# Nanobody variants against a Pseudomonas FimD/PapC C-terminal domain

The target was a FimD/PapC C-terminal domain-containing protein from Pseudomonas.

Target sequence: MRAEFNTRIGVRALVTLLQPDGNPVPFGSSVERADGKGGSIVGDDGQVYLAGLPPTGDLAVRWGAGTRQACRARYQLPTNSGKTVSYVNAECQ

Starting nanobody (VHH), numbered sequentially along the chain: QVKLQESGGGLVQPGGSLRLSCASSVPVSIFYILGWYRQAPGKQRELVAGISAKGKTHYADSVKGRFTISRDDAKNTVFLQMNSLTTEDTAVYYCNAWLFTEDSPNEYWGQGTQVTVSS

Modelled complex:
Amino acid sequence: MRAEFNTRIGVRALVTLLQPDGNPVPFGSSVERADGKGGSIVGDDGQVYLAGLPPTGDLAVRWGAGTRQACRARYQLPTNSGKTVSYVNAECQ
Amino acid sequence: QVKLQESGGGLVQPGGSLRLSCASSVPVSIFYILGWYRQAPGKQRELVAGISAKGKTHYADSVKGRFTISRDDAKNTVFLQMNSLTTEDTAVYYCNAWLFTEDSPNEYWGQGTQVTVSS
């Protein structure tokens, strides 16, 4: 019998965020999960580390105050990797 | 418990230099990303410089060529060397670090140090 109360099991992922023009999202961009369950930061080459992820979800990404300094990405994790970290790409528009 | 403490701010004339330090209560080598941000009055906080775990550095266009971020793992300290300062560099400067634990990314901020560039 597993503990069901307030327990959440999610997947770790390194998500590569690319803008529509093919350029990576800028280093230092803030990333918020649309479900409100955490944030992160974009590192090198558009990569953001996230933990506790459901299999699909949306990310709100921002590197400035303007509408052109933000984007939204949807990710989809592989079903059964056997790894502790999944590597996925997501277009951020 | 992770603590970051900035120092080295102050008043400097245009064209001058300052070196900011960010002392960490834990080894700086464990952070995924370390960075310096600044916030001028009435403006949003902006990234000034960052350094990744791989040692790759990143700079805002407004400071590129004038500022250098570095880290010293033996001293548990991140530095921002600031040269050729102008009044536009006046702001509170914050040290920021991200640590990835097995369950979550965690963000840490220092309390900030004031830099004032004025003749």
């Amino acid at each position: 019998m597993r503990a069901e109360f307030n327990t959440r099991i999610g997947v770790r992922a390194l998500v590569t965020l690319l803008q529509p023009d093919g350029n990576p999202v800028p280093f230092g961009s803030s990333v918020e999960r649309a479900d409100g369950k955490g944030g992160s930061i974009v590192g090198d080459d558009g990569q953001v580390y996230l933990a506790g992820l459901p299999p699909t979800g949306d990310l709100a990404v921002r590197w400035g105050a303007g509408t052109r300094q933000a984007c939204r990405a949807r990710y989809q994790l592989p079903t059964n990797s056997g790894k502790t970290v999944s590597y996925v790409n997501a277009e951020c528009q | 418990q992770v603590k970051l403490q900035e120092s080295g701010g102050g008043l400097v004339q245009p064209g001058g230099s300052l070196r900011l330090s960010c002392a960490s209560s834990v080894p700086v080598s464990i952070f995924y990303i370390l960075g310096w941000y600044r916030q001028a009055p009435g403006k949003q906080r902006e990234l000034v410089a960052g350094i990744s775990a791989k040692g790759k550095t990143h700079y805002a266009d407004s400071v590129k060529g004038r500022f250098t971020i570095s880290r010293d793992d033996a001293k548990n300290t991140v530095f921002l060397q600031m040269n050729s300062l102008t009044t536009e560099d006046t702001a509170v400067y914050y040290c920021n670090a991200w640590l990835f634990t097995e369950d979550s990314p965690n963000e840490y901020w220092g309390q900030g140090t004031q830099v004032t560039v004025s003749s």

All structures and changes in binding described here are predictions, not measurements.

## CDR2 and CDR3 at the target's D44, F27 and Y49

The first variant was K56R, in CDR2, where the lysine lay against the target's D44 and formed a salt bridge with its D45. Computed binding was essentially unchanged, and the starting design remained the current lead. Arginine kept both contacts, suggesting that either long, positive side chain suited this acidic pair.

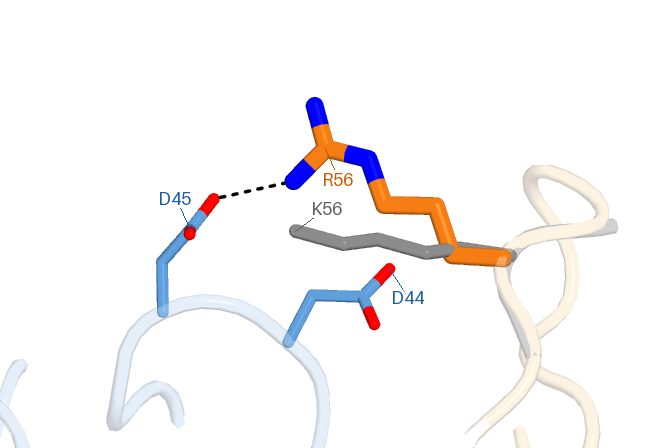
K56R beside the target's D44 and D45, with the old side chain in gray, the new one in orange and target residues in blue. These views use one predicted model apiece and draw its polar contacts as dashes; the text counts only contacts that most of the models share.

F100D replaced a CDR3 phenylalanine that rested on the target's Y49. The variant was predicted to bind worse and was set aside. Aspartate still touched Y49, while the binder's Y32 and E102 picked up contacts with the target's Y49 and A51, respectively. A charged carboxylate was probably a poorer partner for the tyrosine ring than a nonpolar side chain.

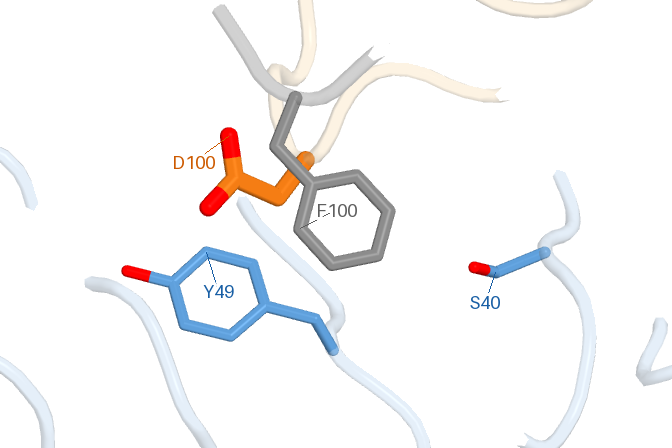
F100D with the target's S40 and Y49.

H58T altered a CDR2 histidine that both leaned on the target's F27 and hydrogen-bonded to its D44. The modelled interaction got much weaker. Threonine touched the target's F27 and G28 but made no bond to D44, and the nanobody shifted, with its S52 and K56 now against F27. The shorter side chain probably could not span F27 and D44 as histidine had.

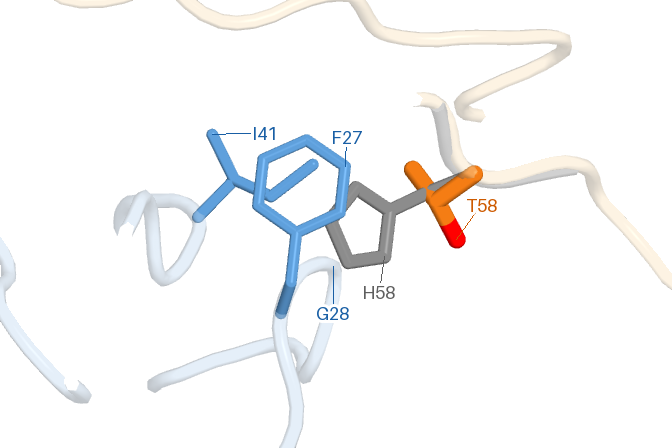
H58T with the target's F27, G28 and I41, the old binder laid onto the new pose.

S52R+K56G+N96F changed two CDR2 residues that engaged the target's acidic pair, S52 by a hydrogen bond to D44 and K56 as before, plus a CDR3 residue with no consistent target contact. The combination was computed to be strongly unfavorable. The nanobody could no longer be placed reliably on the target. Disturbing two partners of D44 at once was a plausible cause, but no single substitution could be blamed.

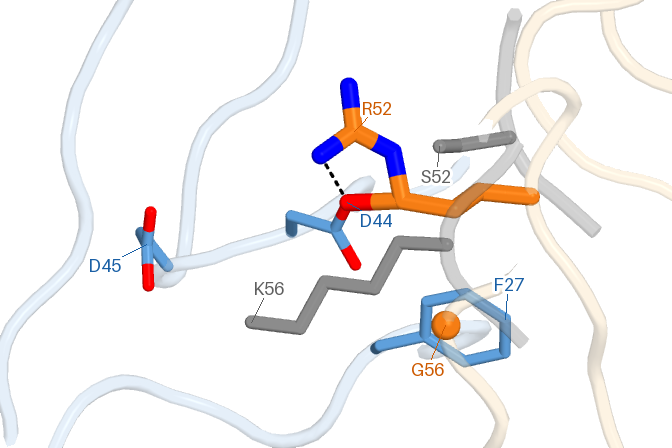
S52R and K56G with the target's F27, D44 and D45.

H58Y put a larger ring in place of the histidine between the target's F27 and D44. Computed binding went down sharply. Tyrosine kept the F27 contact but, like threonine, lacked the hydrogen bond to D44. Together the two variants suggested that touching F27 was not enough, and that histidine had the right geometry to serve both residues.

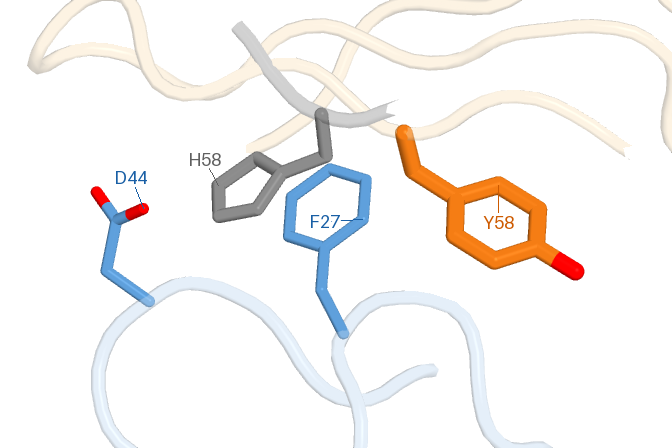
H58Y with the target's F27 and D44.

P105V exchanged a CDR3 proline that sat against the target's S40. This variant was predicted to bind better and became the current lead. Valine kept S40 and also reached the target's Y49, so the gain likely came from extra nonpolar contact, though releasing proline's constraint on the loop may have contributed.

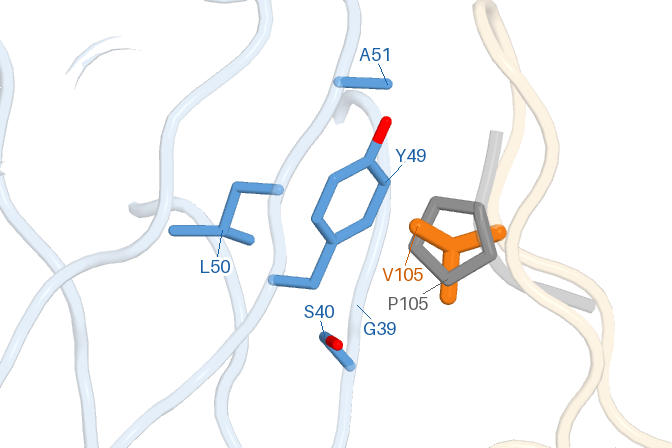
P105V with the target's G39, S40, Y49, L50 and A51.

S52D, made on this new lead, replaced the serine that hydrogen-bonded to the target's D44. The modelled interaction got weaker, and the substitution was not kept. The new aspartate had no lasting target contact, the binder's H58 lost its own bond to D44, and its K56 switched salt-bridge partners from D45 to D44. Repulsion between neighboring carboxylates probably unsettled the whole polar cluster.

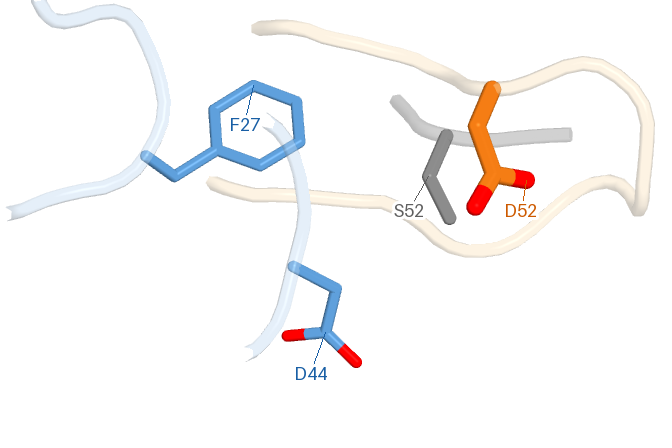
S52D with the target's F27 and D44.

## CDR3 along the target's strands and loops

D103E lengthened an acidic residue that, in the current lead, formed a salt bridge with the target's R8. Predicted binding stayed about level, so the lead was retained. Glutamate gave up the bridge and only grazed the target's A51, which suggested that this ion pair contributed little.

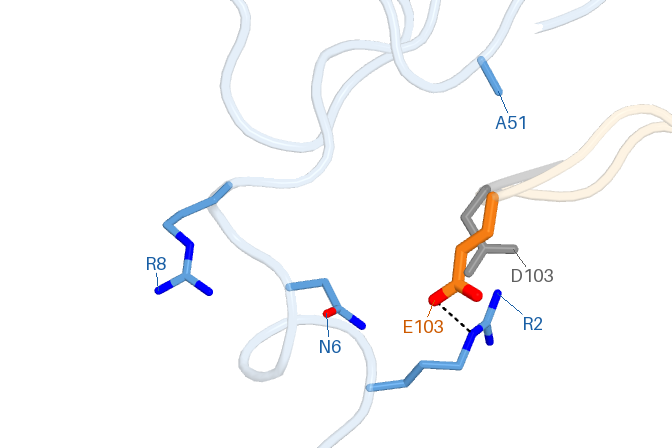
D103E with the target's R2, N6, R8 and A51.

F100D was tried again, now alongside V105, with the phenylalanine still resting on the target's Y49. It was again predicted to bind more weakly. Aspartate stayed on Y49 and this time formed a salt bridge with the target's R12, but the binder's T101 lost a backbone hydrogen bond to Y49 and its E102 came off R12. Even a new ion pair apparently did not repay the cost of putting a charge against the ring.

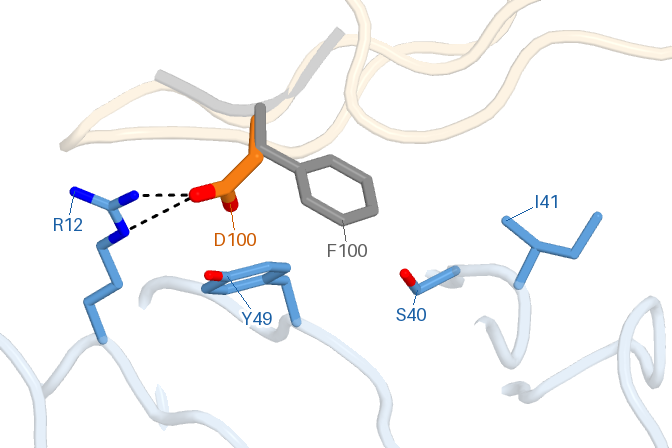
F100D with the target's R12, S40, I41 and Y49.

W98N shrank the tryptophan that covered the target's strand residues S40 and I41. Computed binding went down, and tryptophan stayed. Asparagine reached only I41, and the same T101 and E102 contacts disappeared. A small amide probably could not replace the broad surface that the indole laid over this strand.

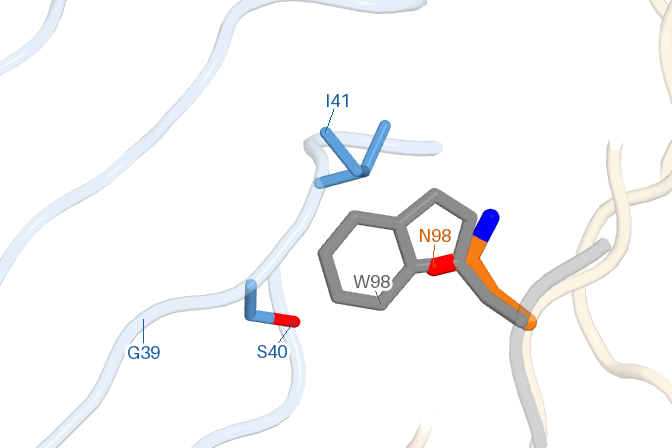
W98N with the target's G39, S40 and I41.

E102V removed the charge from a residue lying against the target's R12. The modelled interaction hardly changed, and the current lead stood. Valine touched the target's I9 and made a backbone hydrogen bond to R12, while the binder's T101 and V105 lost their contacts with Y49. These changes may have offset each other, and the negative charge seemed dispensable.

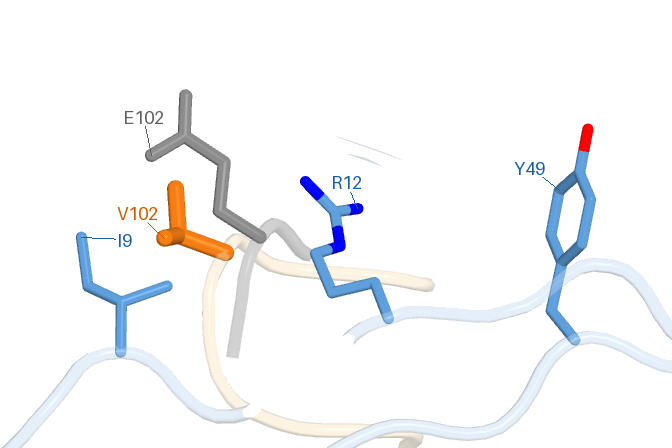
E102V with the target's I9, R12 and Y49.

## CDR2 beside F27 and D44, with CDR3 position 105

G50D added a charged side chain to a CDR2 glycine that only brushed the target's F27. The variant was predicted to bind far worse. No dependable pose emerged, so there were no new contacts to read. There may have been too little room for aspartate next to F27, or no way to satisfy its charge there.

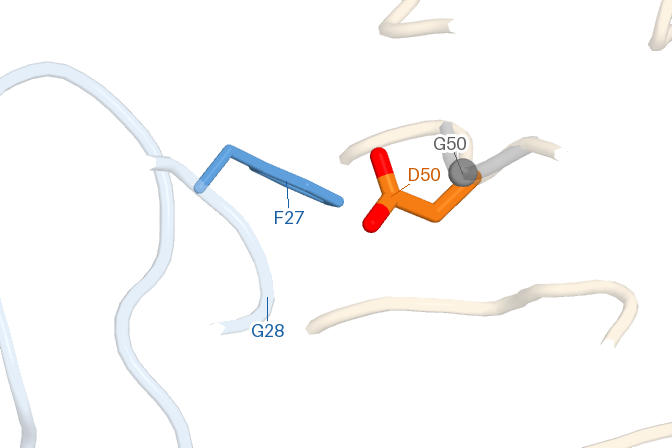
G50D with the target's F27 and G28, the variant laid onto the earlier design's pose.

S52D+K54Q+V105I changed the serine bonded to the target's D44, a lysine that skimmed D44, and the valine on the target's S40 and Y49. The set was computed to be unfavorable and was dropped. Isoleucine extended to the target's L50 and A51, but neither D52 nor Q54 held a contact, and the binder's H58 again lost its bond to D44. This echoed S52D alone, making it the likely culprit and leaving the value of the other two substitutions open.

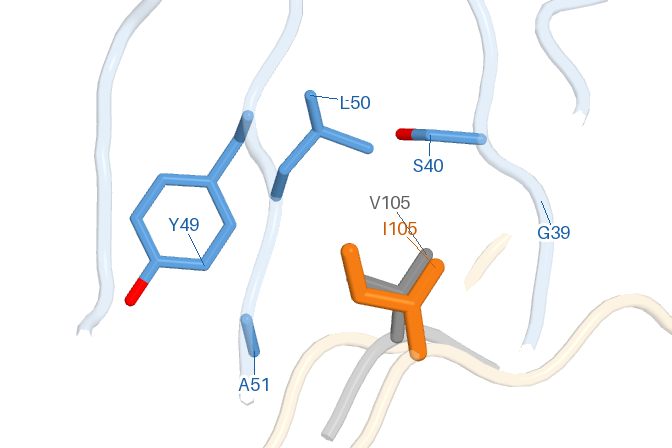
V105I with the target's G39, S40, Y49, L50 and A51.

## CDR1 and the target's I41 to Y49 region

I33V+T57P+F100V involved all three CDRs. I33 had touched the target's F27, I41 and G43, T57 had no regular contact, and F100 lay on the target's Y49. Computed binding went up, and all three substitutions entered the current lead.

V33 kept F27 and I41, V100 kept Y49, and P57 stayed clear of the target. The binder's Y32, W98 and V105 gained contacts with the target's Y49, G39 and L50, respectively, while the salt bridge from K56 to D45 and the T101 and E102 contacts were lost. Smaller nonpolar side chains may have let the loops settle closer, but the contacts did not clearly explain the gain, and no one substitution could be credited. The result did show that position 100 need not be aromatic.

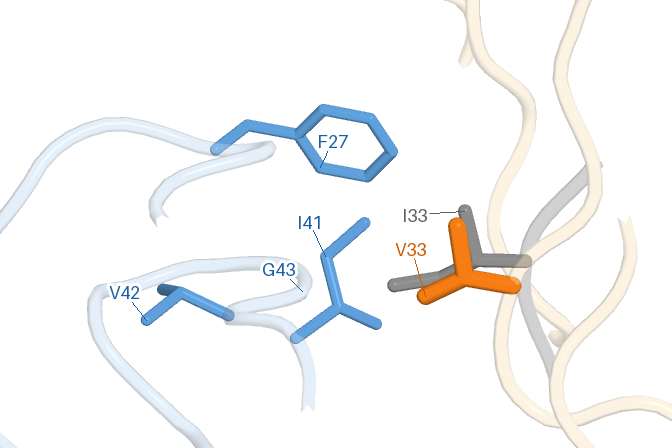
I33V with the target's F27, I41, V42 and G43.

Y32L+V33D+D103Y came next. In the current lead, Y32 lay against the target's I41, G43 and Y49 and hydrogen-bonded to the backbone of its G43 and Q47. V33 met the target's F27 and I41, and D103 lightly touched its A51 and G52. The modelled interaction got far weaker, with no trustworthy placement of the nanobody. Losing the tyrosine's hydrogen bonds and setting a charge against two hydrophobic residues were both plausible causes, though the three effects could not be separated.

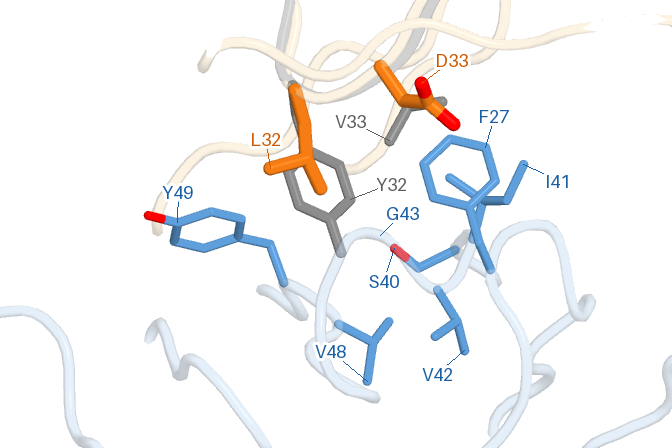
Y32L and V33D with the target's F27, I41, G43 and Y49, the variant laid onto the earlier design's pose.

Y32W enlarged that same CDR1 ring, which spanned the target's I41, G43, Q47 and Y49. The variant was predicted to bind more tightly and became the current lead. Tryptophan contacted the target's L14, G43, Q47, V48 and Y49, and traded the old hydrogen bonds for one to the backbone of I41. The binder's framework L47 also gained contact with F27, and its V105 with A51. The indole probably filled this largely nonpolar site more completely while still offering a hydrogen-bond donor.

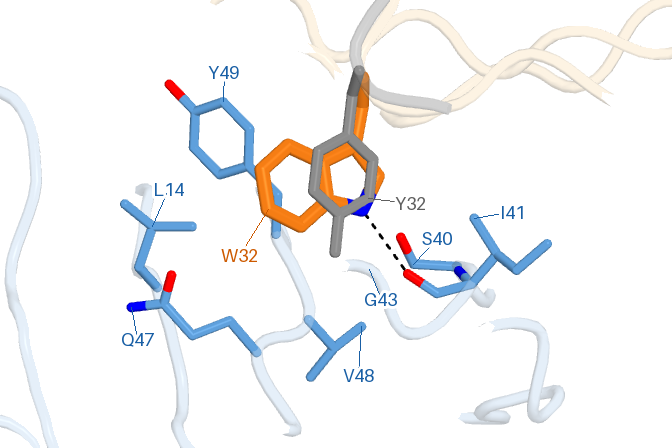
Y32W with the target's L14, I41, G43, Q47, V48 and Y49.

## What the target wants from a binder

The best design carried Y32W+I33V+T57P+F100V+P105V. It was predicted to bind far better than the starting nanobody, with a confidently modelled interface.

Final sequence: QVKLQESGGGLVQPGGSLRLSCASSVPVSIFWVLGWYRQAPGKQRELVAGISAKGKPHYADSVKGRFTISRDDAKNTVFLQMNSLTTEDTAVYYCNAWLVTEDSVNEYWGQGTQVTVSS

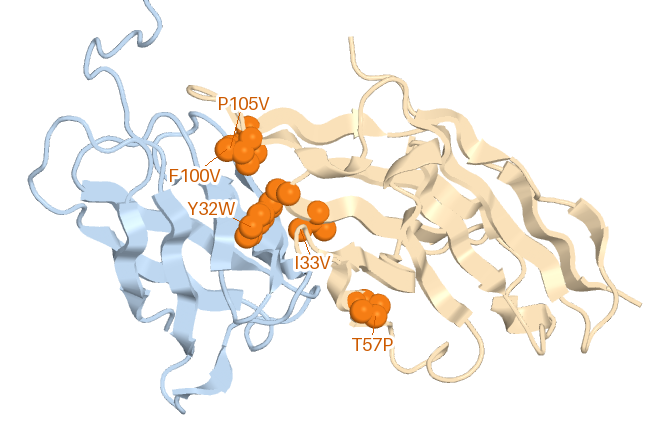
The final complex, with the target in pale blue, the binder in pale orange and the side chains that differ from the start as orange spheres.

The predictions favored nonpolar coverage of the target's strands. That meant tryptophan at binder position 32, reaching L14, V48 and Y49 and bonding to the I41 backbone, and another at 98, over S40 and I41. Compact hydrophobic side chains suited binder position 33 against F27 and I41, position 100 against Y49, and position 105 against S40, L50 and A51.

At the target's D44, the predictions favored keeping the hydrogen bonds from the binder's S52 and H58, with the histidine also resting on F27. Lysine and arginine served about equally at position 56. The salt bridges to the target's D45 and R8 appeared expendable, and binder positions 102 and 103 tolerated the substitutions tried there singly.

The predictions argued against aspartate at binder positions 50, 52 and 100, against threonine or tyrosine at 58, and against shrinking 98 to asparagine. Aspartate at 33 was also suspect, though it was tested only in combination.